# Mutation trials on a nanobody against a DinI family protein

The target is a DinI family protein from Pasteurellaceae: MMQQSIDLALLKPQSIKEPQFLKAIAIVEEKLKQEYPNAIVRVRQSPSMSGLSVFGFGKNGRKEIEFFLENLFNDSYLFDEY

The starting nanobody, numbered sequentially along the chain: QVQLQESGGGLVQAGGSLRLSCAASGRTFSRLDIGWFRQAPGKEREFVTAIQAIRGFTNYADSVKGRFTISRDNAKNTAYLQMNSLKPEDTAVYYCAGRPPFEDIDSPEYAYWGQGTQVTVSS

This is the structural model for those sequences.
Amino acid sequence: MMQQSIDLALLKPQSIKEPQFLKAIAIVEEKLKQEYPNAIVRVRQSPSMSGLSVFGFGKNGRKEIEFFLENLFNDSYLFDEY
Amino acid sequence: QVQLQESGGGLVQAGGSLRLSCAASGRTFSRLDIGWFRQAPGKEREFVTAIQAIRGFTNYADSVKGRFTISRDNAKNTAYLQMNSLKPEDTAVYYCAGRPPFEDIDSPEYAYWGQGTQVTVSS
């Protein structure tokens, strides 16, 4: 039986402090878990470049996840300081 | 696909300024991360700076922080590299490169590359 998984690595922008970035990527992970409750989701900081690996979603699943992420990242609150 | 073309290179004296442009063909420019790389004779190509499609976030190599500024104008499908306080060590061929977001985690390379523009900084 194929397990669904999403592995997202994100490069921290230099303009965002590390504690704020870690909070932001934790929110991304929770949003992905909410949208894809049967998937194993990992969102982590990348030291070099952002990347995405998706397994178990079929032919068009990657595109749908990319669209979801694009919309989420353009949310103005994701990287706001409190 | 996407074609990238650099312009604005040339000869400039140390302490001077130069502005490079990277023009993109195609409707997907606004969705690309744009990077600038450079290669001096006898050296490996090195990262200079990048600007993300997402929110315009930027990253700079330490050697250029405070002197170089990357920007983008999505309406003109163009990215810019403003280079101030130029040093002879900045002499190199400068390349514009493009990367779609969400590439495979194990594929760290930029997918699209320009032909390069020469920047020469005389002492």

All structures and binding outcomes here are computed rather than measured.

## Trial 1: R31Y+T58I+Y110L

Taken as a set, R31Y+T58I+Y110L is predicted to strongly disfavor binding. In the starting nanobody, CDR1 Arg31 forms a salt bridge with target Glu70, CDR2 Thr58 grazes target Pro13 and Gln14, and CDR3 Tyr110 rests against target Met49. Losing the charge or the CDR3 ring could matter, but the variant has no reliable pose to check. The start remains the parent sequence.

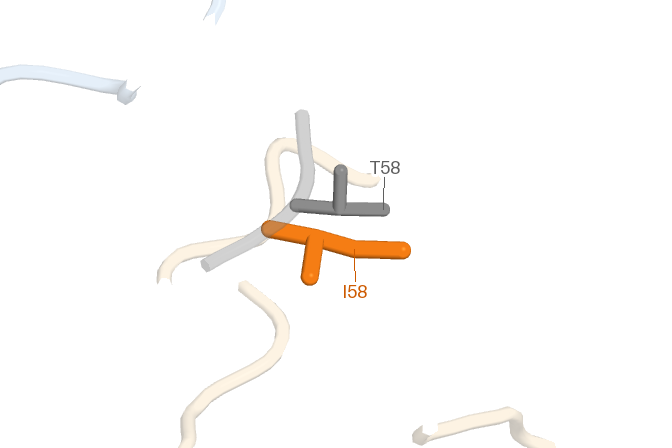
T58I, with the old side chain gray and the new one orange; target residues, blue in close-ups, are too distant to appear here. Dashes in these pictures mark polar contacts in a single prediction; only those that persist from model to model count as bonds in the text.

## Trial 2: I105R

If we introduce I105R, the prediction is looser binding. CDR3 Ile105 lies against target Asp7, Ala9, Gly51 and Leu52. Arginine forms a salt bridge with Asp7, but leaves Ala9 and Leu52 and approaches the target's positive Arg44. Lost packing and repulsion probably outweigh the new ion pair, and isoleucine stays.

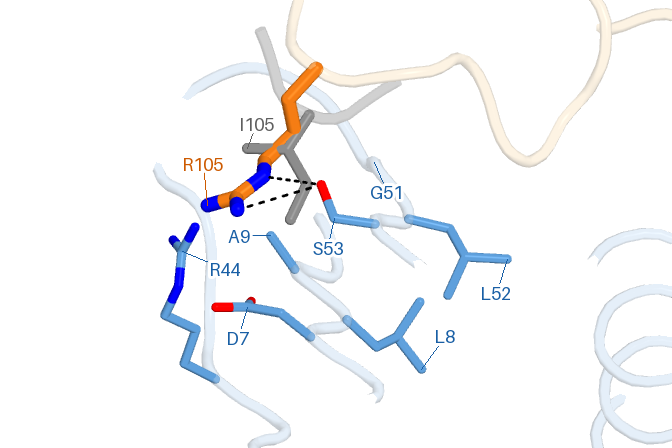
I105R with target Asp7, Ala9, Arg44 and Leu52.

## Trial 3: F57L+P108F

F57L+P108F is a large predicted loss for binding and is dropped. CDR2 Phe57 covers target Pro13, Ile16 and Phe79, while CDR3 Pro108 only brushes target Met49. Leucine may underfill the hydrophobic patch, or removing proline may loosen CDR3; the modelled complex is too uncertain to say.

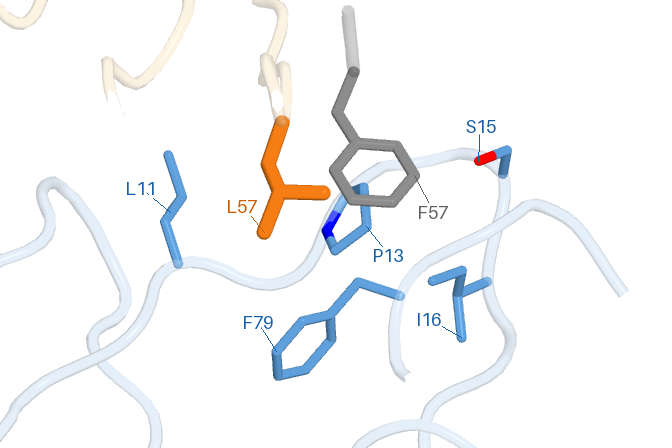
F57L with target Pro13, Ile16 and Phe79.

## Trial 4: N59S+F102T

So here's the deal with N59S+F102T: it is expected to bind far worse. CDR2 Asn59 hydrogen-bonds to the target's Lys12 backbone and touches its Gln14. CDR3 Phe102 meets target Leu52, Glu66, Leu69, Glu70 and Phe73. Both replacements are smaller and may fall short of these partners, though no dependable pose emerges. Neither is kept.

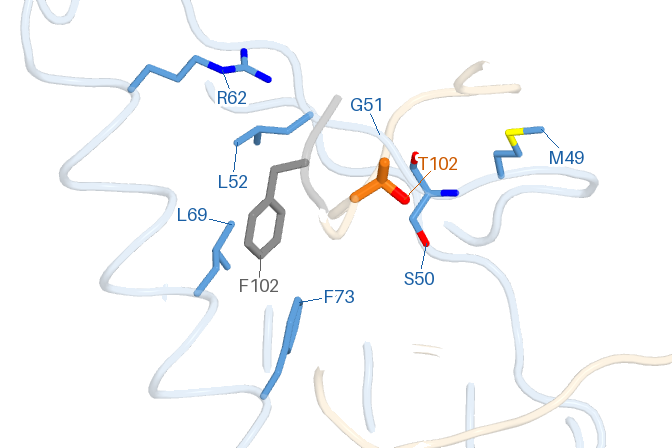
F102T overlaid on the parent pose, with target Leu52, Leu69 and Phe73.

## Trial 5: N59P

Set against the parent sequence, N59P has far inferior predicted binding. Proline lacks the amide with which binder Asn59 can bond to the target's Lys12 backbone, and it restricts the binder's own backbone. Either effect could explain why the variant cannot be placed reliably. Asparagine stays.

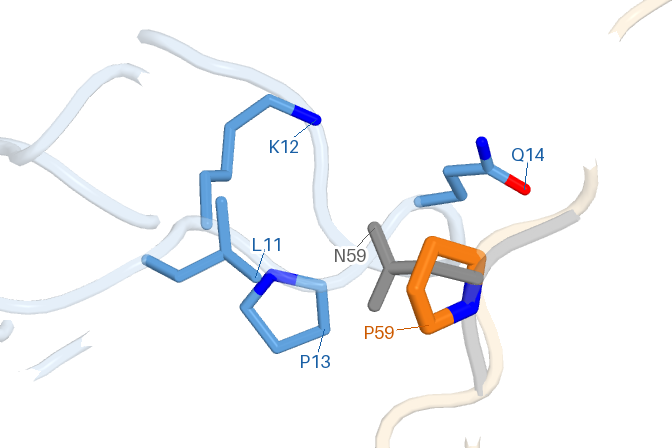
N59P overlaid on the parent pose, with target Leu11 through Gln14.

## Trial 6: F102V+D104W+I105F

Taken together, F102V+D104W+I105F appears in the model to strongly disfavor binding. The mutations shrink one CDR3 packing residue, Phe102, and enlarge another, Ile105. They also add bulk at binder Asp104, which skims target Leu52, Ser53 and Arg62. A shape mismatch is plausible, but the new contacts are unresolved. The parent sequence stands.

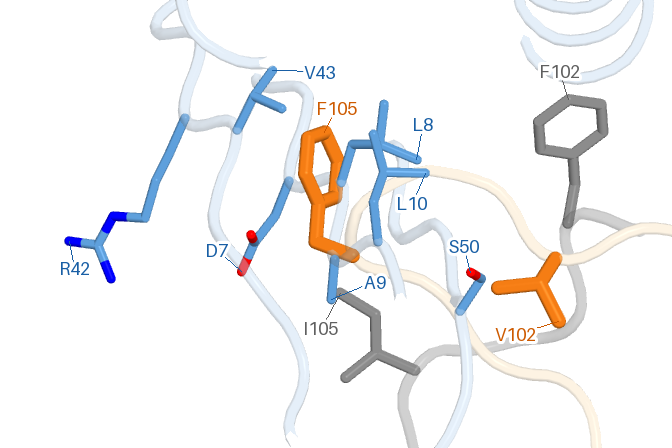
I105F+F102V overlaid on the parent pose, with target Asp7, Leu8, Ala9 and Ser50.

## Trial 7: F57W+T58Q

If we introduce F57W+T58Q, we see tighter predicted binding. Binder Trp57 keeps target Pro13, Ile16 and Phe79 and also reaches Phe21, suggesting that the larger ring fills this hydrophobic patch better. Binder Gln58 turns a glancing contact into a backbone-to-backbone hydrogen bond with target Gln14.

Elsewhere in CDR2, Gln52 gains hydrogen bonds to the target's Leu11 backbone and Ser50, and Arg55 gains one to the target's Phe73 backbone. The whole loop may sit better, and neither mutation can be credited alone. Both enter the parent sequence.

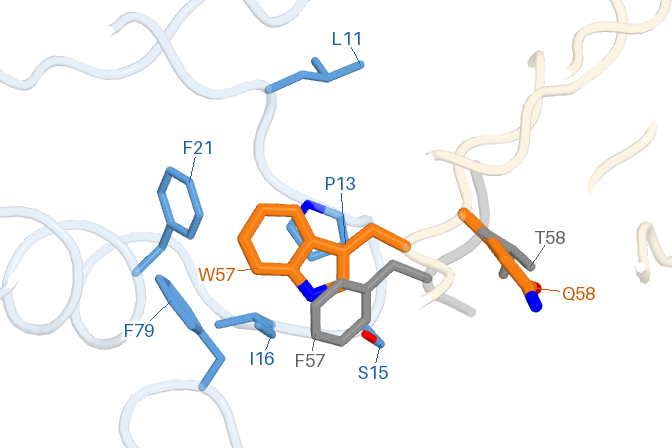
F57W+T58Q with target Pro13, Ile16, Phe21 and Phe79.

## Trial 8: Q52M

Q52M is a predicted loss for binding. Methionine gives up binder Gln52's hydrogen bonds to target Leu11 and Ser50 and hardly reaches Leu11. Binder Gln58 also loses its bond to target Gln14, while binder Asn59 trades packing against Leu11 for a bond to the Gln14 backbone. The glutamine amide probably helps position CDR2, and it is retained.

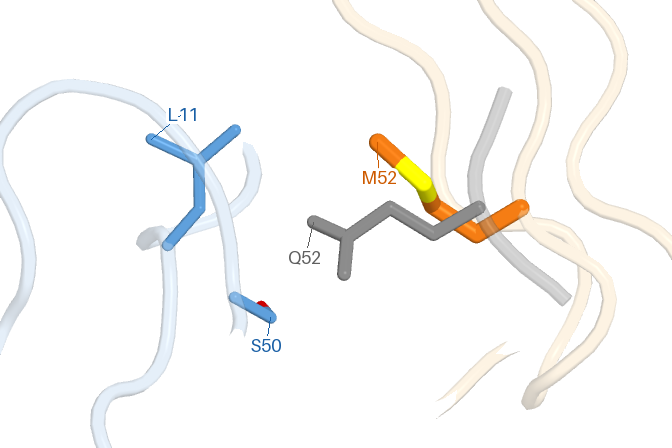
Q52M with target Leu11 and Ser50.

## Trial 9: Q52I+R55F+W57M

The story with Q52I+R55F+W57M is that it binds far worse in the prediction. In the parent sequence, Arg55 bonds to the backbone of target Phe73 and Ser76, leans on Phe79 and pairs with Asp80. Its charge disappears along with the binder's Gln52 amide and Trp57 ring, probably stripping CDR2 of much of its grip. No credible pose results, and the set is discarded.

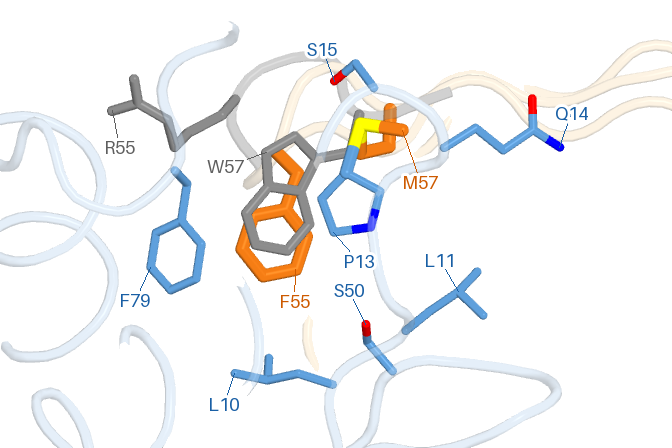
R55F+W57M with target Leu11, Pro13 and Phe79.

## Trial 10: G56N+F102L+E109Y

Compared with the parent sequence, G56N+F102L+E109Y shows superior computed binding. In CDR3, Leu102 lies against target Ser50 and Gly51, whereas phenylalanine meets Leu52, Glu66, Leu69 and Phe73; the backbone bond to target Arg62 persists. Binder position 56 has no steady target contact, and position 109 only grazes target Met49, before and after. Leucine may seat the loop more comfortably, but the contacts do not establish the cause. All three mutations carry forward.

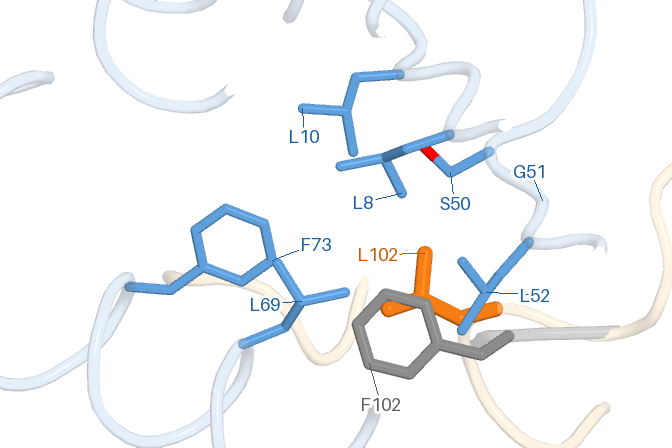
F102L with target Ser50, Gly51, Leu52, Leu69 and Phe73.

## Trial 11: P101S

Taken on its own, P101S is predicted to favor binding. Neither residue at this CDR3 position touches the target steadily, so contacts do not explain the gain. Removing proline's constraint might let neighboring residues settle. Ser101 joins the parent sequence.

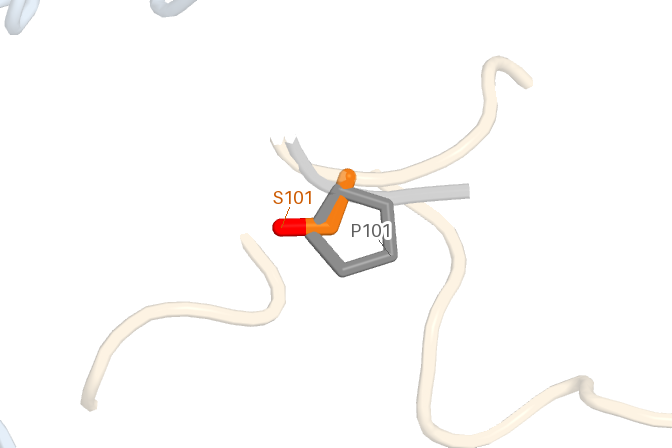
P101S, with no target residue near enough to draw.

## Trial 12: R55H

If we introduce R55H, modelled binding is looser. Histidine preserves the packing and backbone hydrogen bond at target Phe73, but loses the contact with target Phe79 and the salt bridge to Asp80. Shorter and mostly uncharged, it probably cannot span this site. Arginine stays.

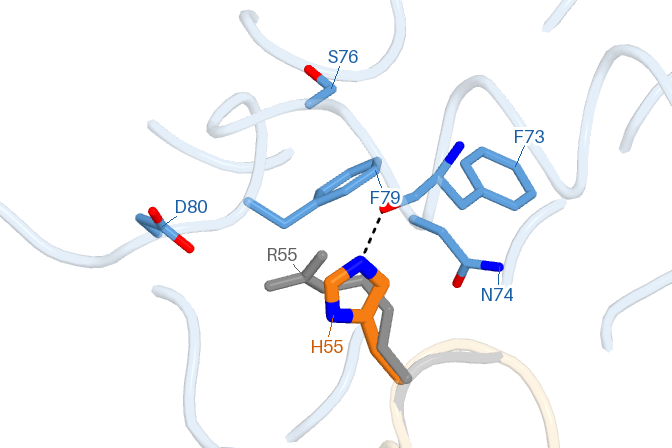
R55H with target Phe73, Phe79 and Asp80.

## Trial 13: Q52Y+W57F+I105V

Q52Y+W57F+I105V is a large computed loss for binding. Binder Tyr52 touches target Leu11 without glutamine's hydrogen bonds, and binder Phe57 misses target Phe21. Binder Val105 leaves target Asp7 and Ala9. The binder's Gln58 and Asn59 also lose their respective bonds to target Gln14 and Lys12, although Asn59 gains one to Gln14. The cost may be spread over both loops, and nothing is kept.

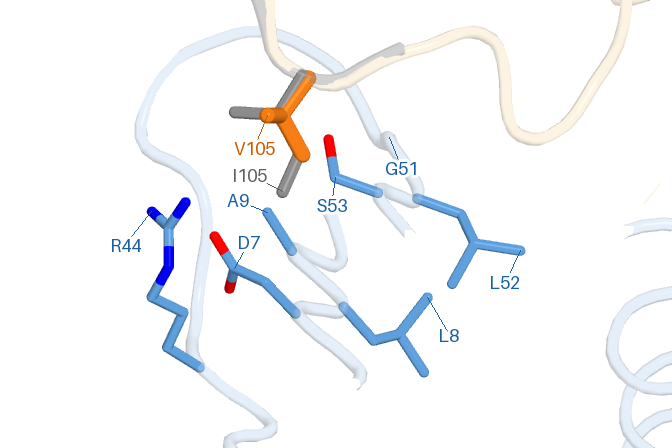
I105V with target Asp7, Ala9, Gly51, Leu52 and Ser53.

## Trial 14: I54L+L102S+I105N

Here's the deal with I54L+L102S+I105N: it is predicted to bind much worse. CDR2 Ile54, which rests on target Phe73, changes shape, while CDR3 Leu102 and Ile105 become polar. Weaker hydrophobic packing around target Gly51 is a reasonable guess, with no trustworthy pose to support it. The parent sequence is unchanged.

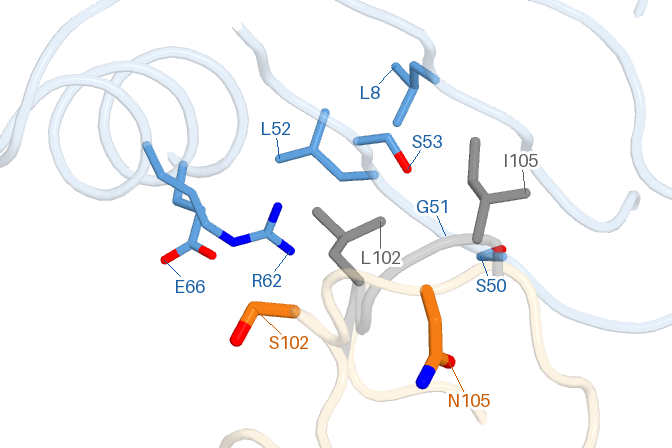
I105N+L102S overlaid on the parent pose, with target Ser50 through Ser53 and Arg62.

## Trial 15: Q52F+D104R+I105L

Set against the parent sequence, Q52F+D104R+I105L has far inferior modelled binding. Binder Phe52 merely touches target Leu11, and the bonds at binder positions 58 and 59 shift as in trial 13. Binder Arg104 loses aspartate's hydrogen bond to target Ser53. Binder Leu105 loses target Ala9 and its own backbone bond to Ser53. These missing hydrogen bonds may account for the decline, and the set is dropped.

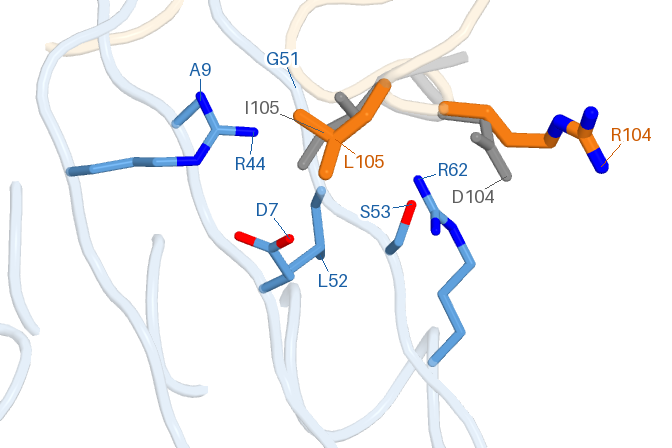
I105L+D104R with target Asp7, Ala9, Ser53 and Arg62.

## Trial 16: R55I

On its own, R55I is predicted to strongly disfavor binding. The complex is unresolved, but a short, branched hydrocarbon can supply neither the salt bridge to target Asp80 nor a side-chain hydrogen bond to target Phe73. Histidine's retention of the Phe73 bond may explain its milder loss. Binder Arg55 remains.

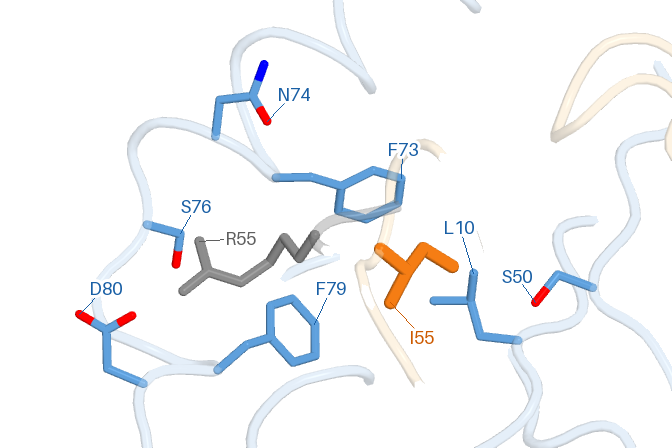
R55I overlaid on the parent pose, with target Phe73, Phe79 and Asp80.

## Trial 17: R31G+R99K+L102F

If we introduce R31G+R99K+L102F, we see much looser predicted binding. Binder Gly31 gives up what is now only a faint contact with target Glu70. CDR3 Lys99 keeps arginine's packing against target Met49 and its bond to the Ser50 backbone. Binder Phe102 moves from target Ser50 and Gly51 back to Leu52, Glu66, Leu69 and Phe73. This fits a preference for leucine, but the contacts do not explain so large a drop. None carries forward.

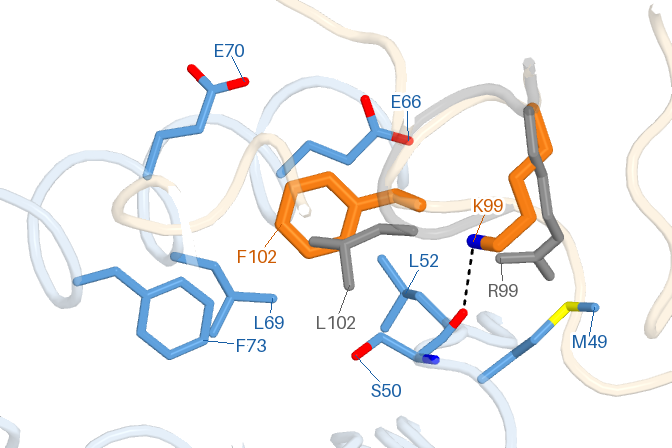
L102F+R99K with target Met49, Ser50, Leu52, Leu69 and Phe73.

## Trial 18: E103P+P108V

E103P+P108V is a predicted loss for binding and is not kept. In CDR3, Pro103 preserves the backbone-to-backbone bond with target Leu52, and position 108 still only brushes target Met49. Binder Leu102 and Ile105 even gain packing against target Leu8 and Ser53, respectively. Contacts do not explain the loss; relocating a proline may strain the loop.

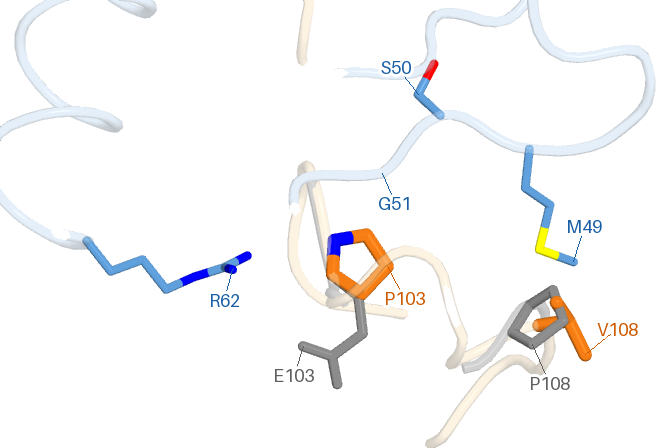
E103P+P108V with target Met49, Ser50, Gly51 and Arg62.

## Final design and lessons

The best design carries G56N+F57W+T58Q+P101S+F102L+E109Y. It has a confidently modelled interface and far better predicted binding than the start.

Final sequence: QVQLQESGGGLVQAGGSLRLSCAASGRTFSRLDIGWFRQAPGKEREFVTAIQAIRNWQNYADSVKGRFTISRDNAKNTAYLQMNSLKPEDTAVYYCAGRPSLEDIDSPYYAYWGQGTQVTVSS

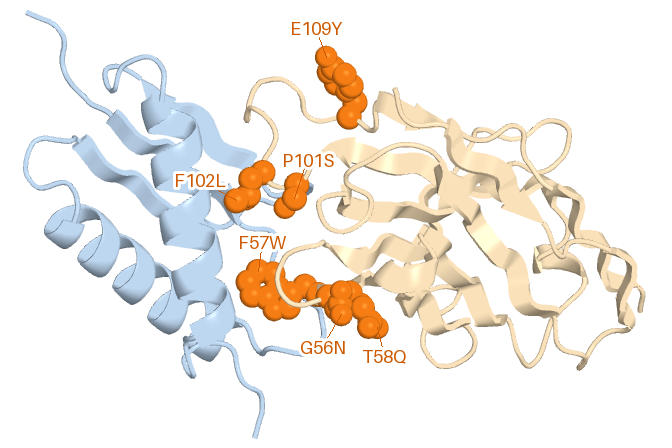
The final complex, with the target pale blue, the binder pale orange and side chains that differ from the start as orange spheres.

In CDR2, the predictions favor a large aromatic, Trp57, over the target's Pro13, Ile16, Phe21 and Phe79, although tryptophan is introduced only alongside Gln58. They also favor the binder's long, positive Arg55 reaching target Asp80, and amides at binder positions 52 and 59 bonding to the target backbone. Binder Ile54 covers target Phe73, while the backbones of binder Gln58 and Tyr60 hold target Gln14.

In CDR3, they favor aliphatic Ile105 and, less certainly, Leu102 against the target surface around Gly51, with serine rather than proline at binder position 101. Binder Arg99, Glu103 and Asp104 hydrogen-bond along target Ser50 to Ser53, and binder Tyr110 covers target Met49, though none of these is tested alone.

The predictions argue against replacing the binder's Gln52 amide, shortening and neutralizing Arg55, or placing proline at 59 or arginine at 105. Combined mutations also caution against smaller side chains at 57 and polar ones at 102 and 105.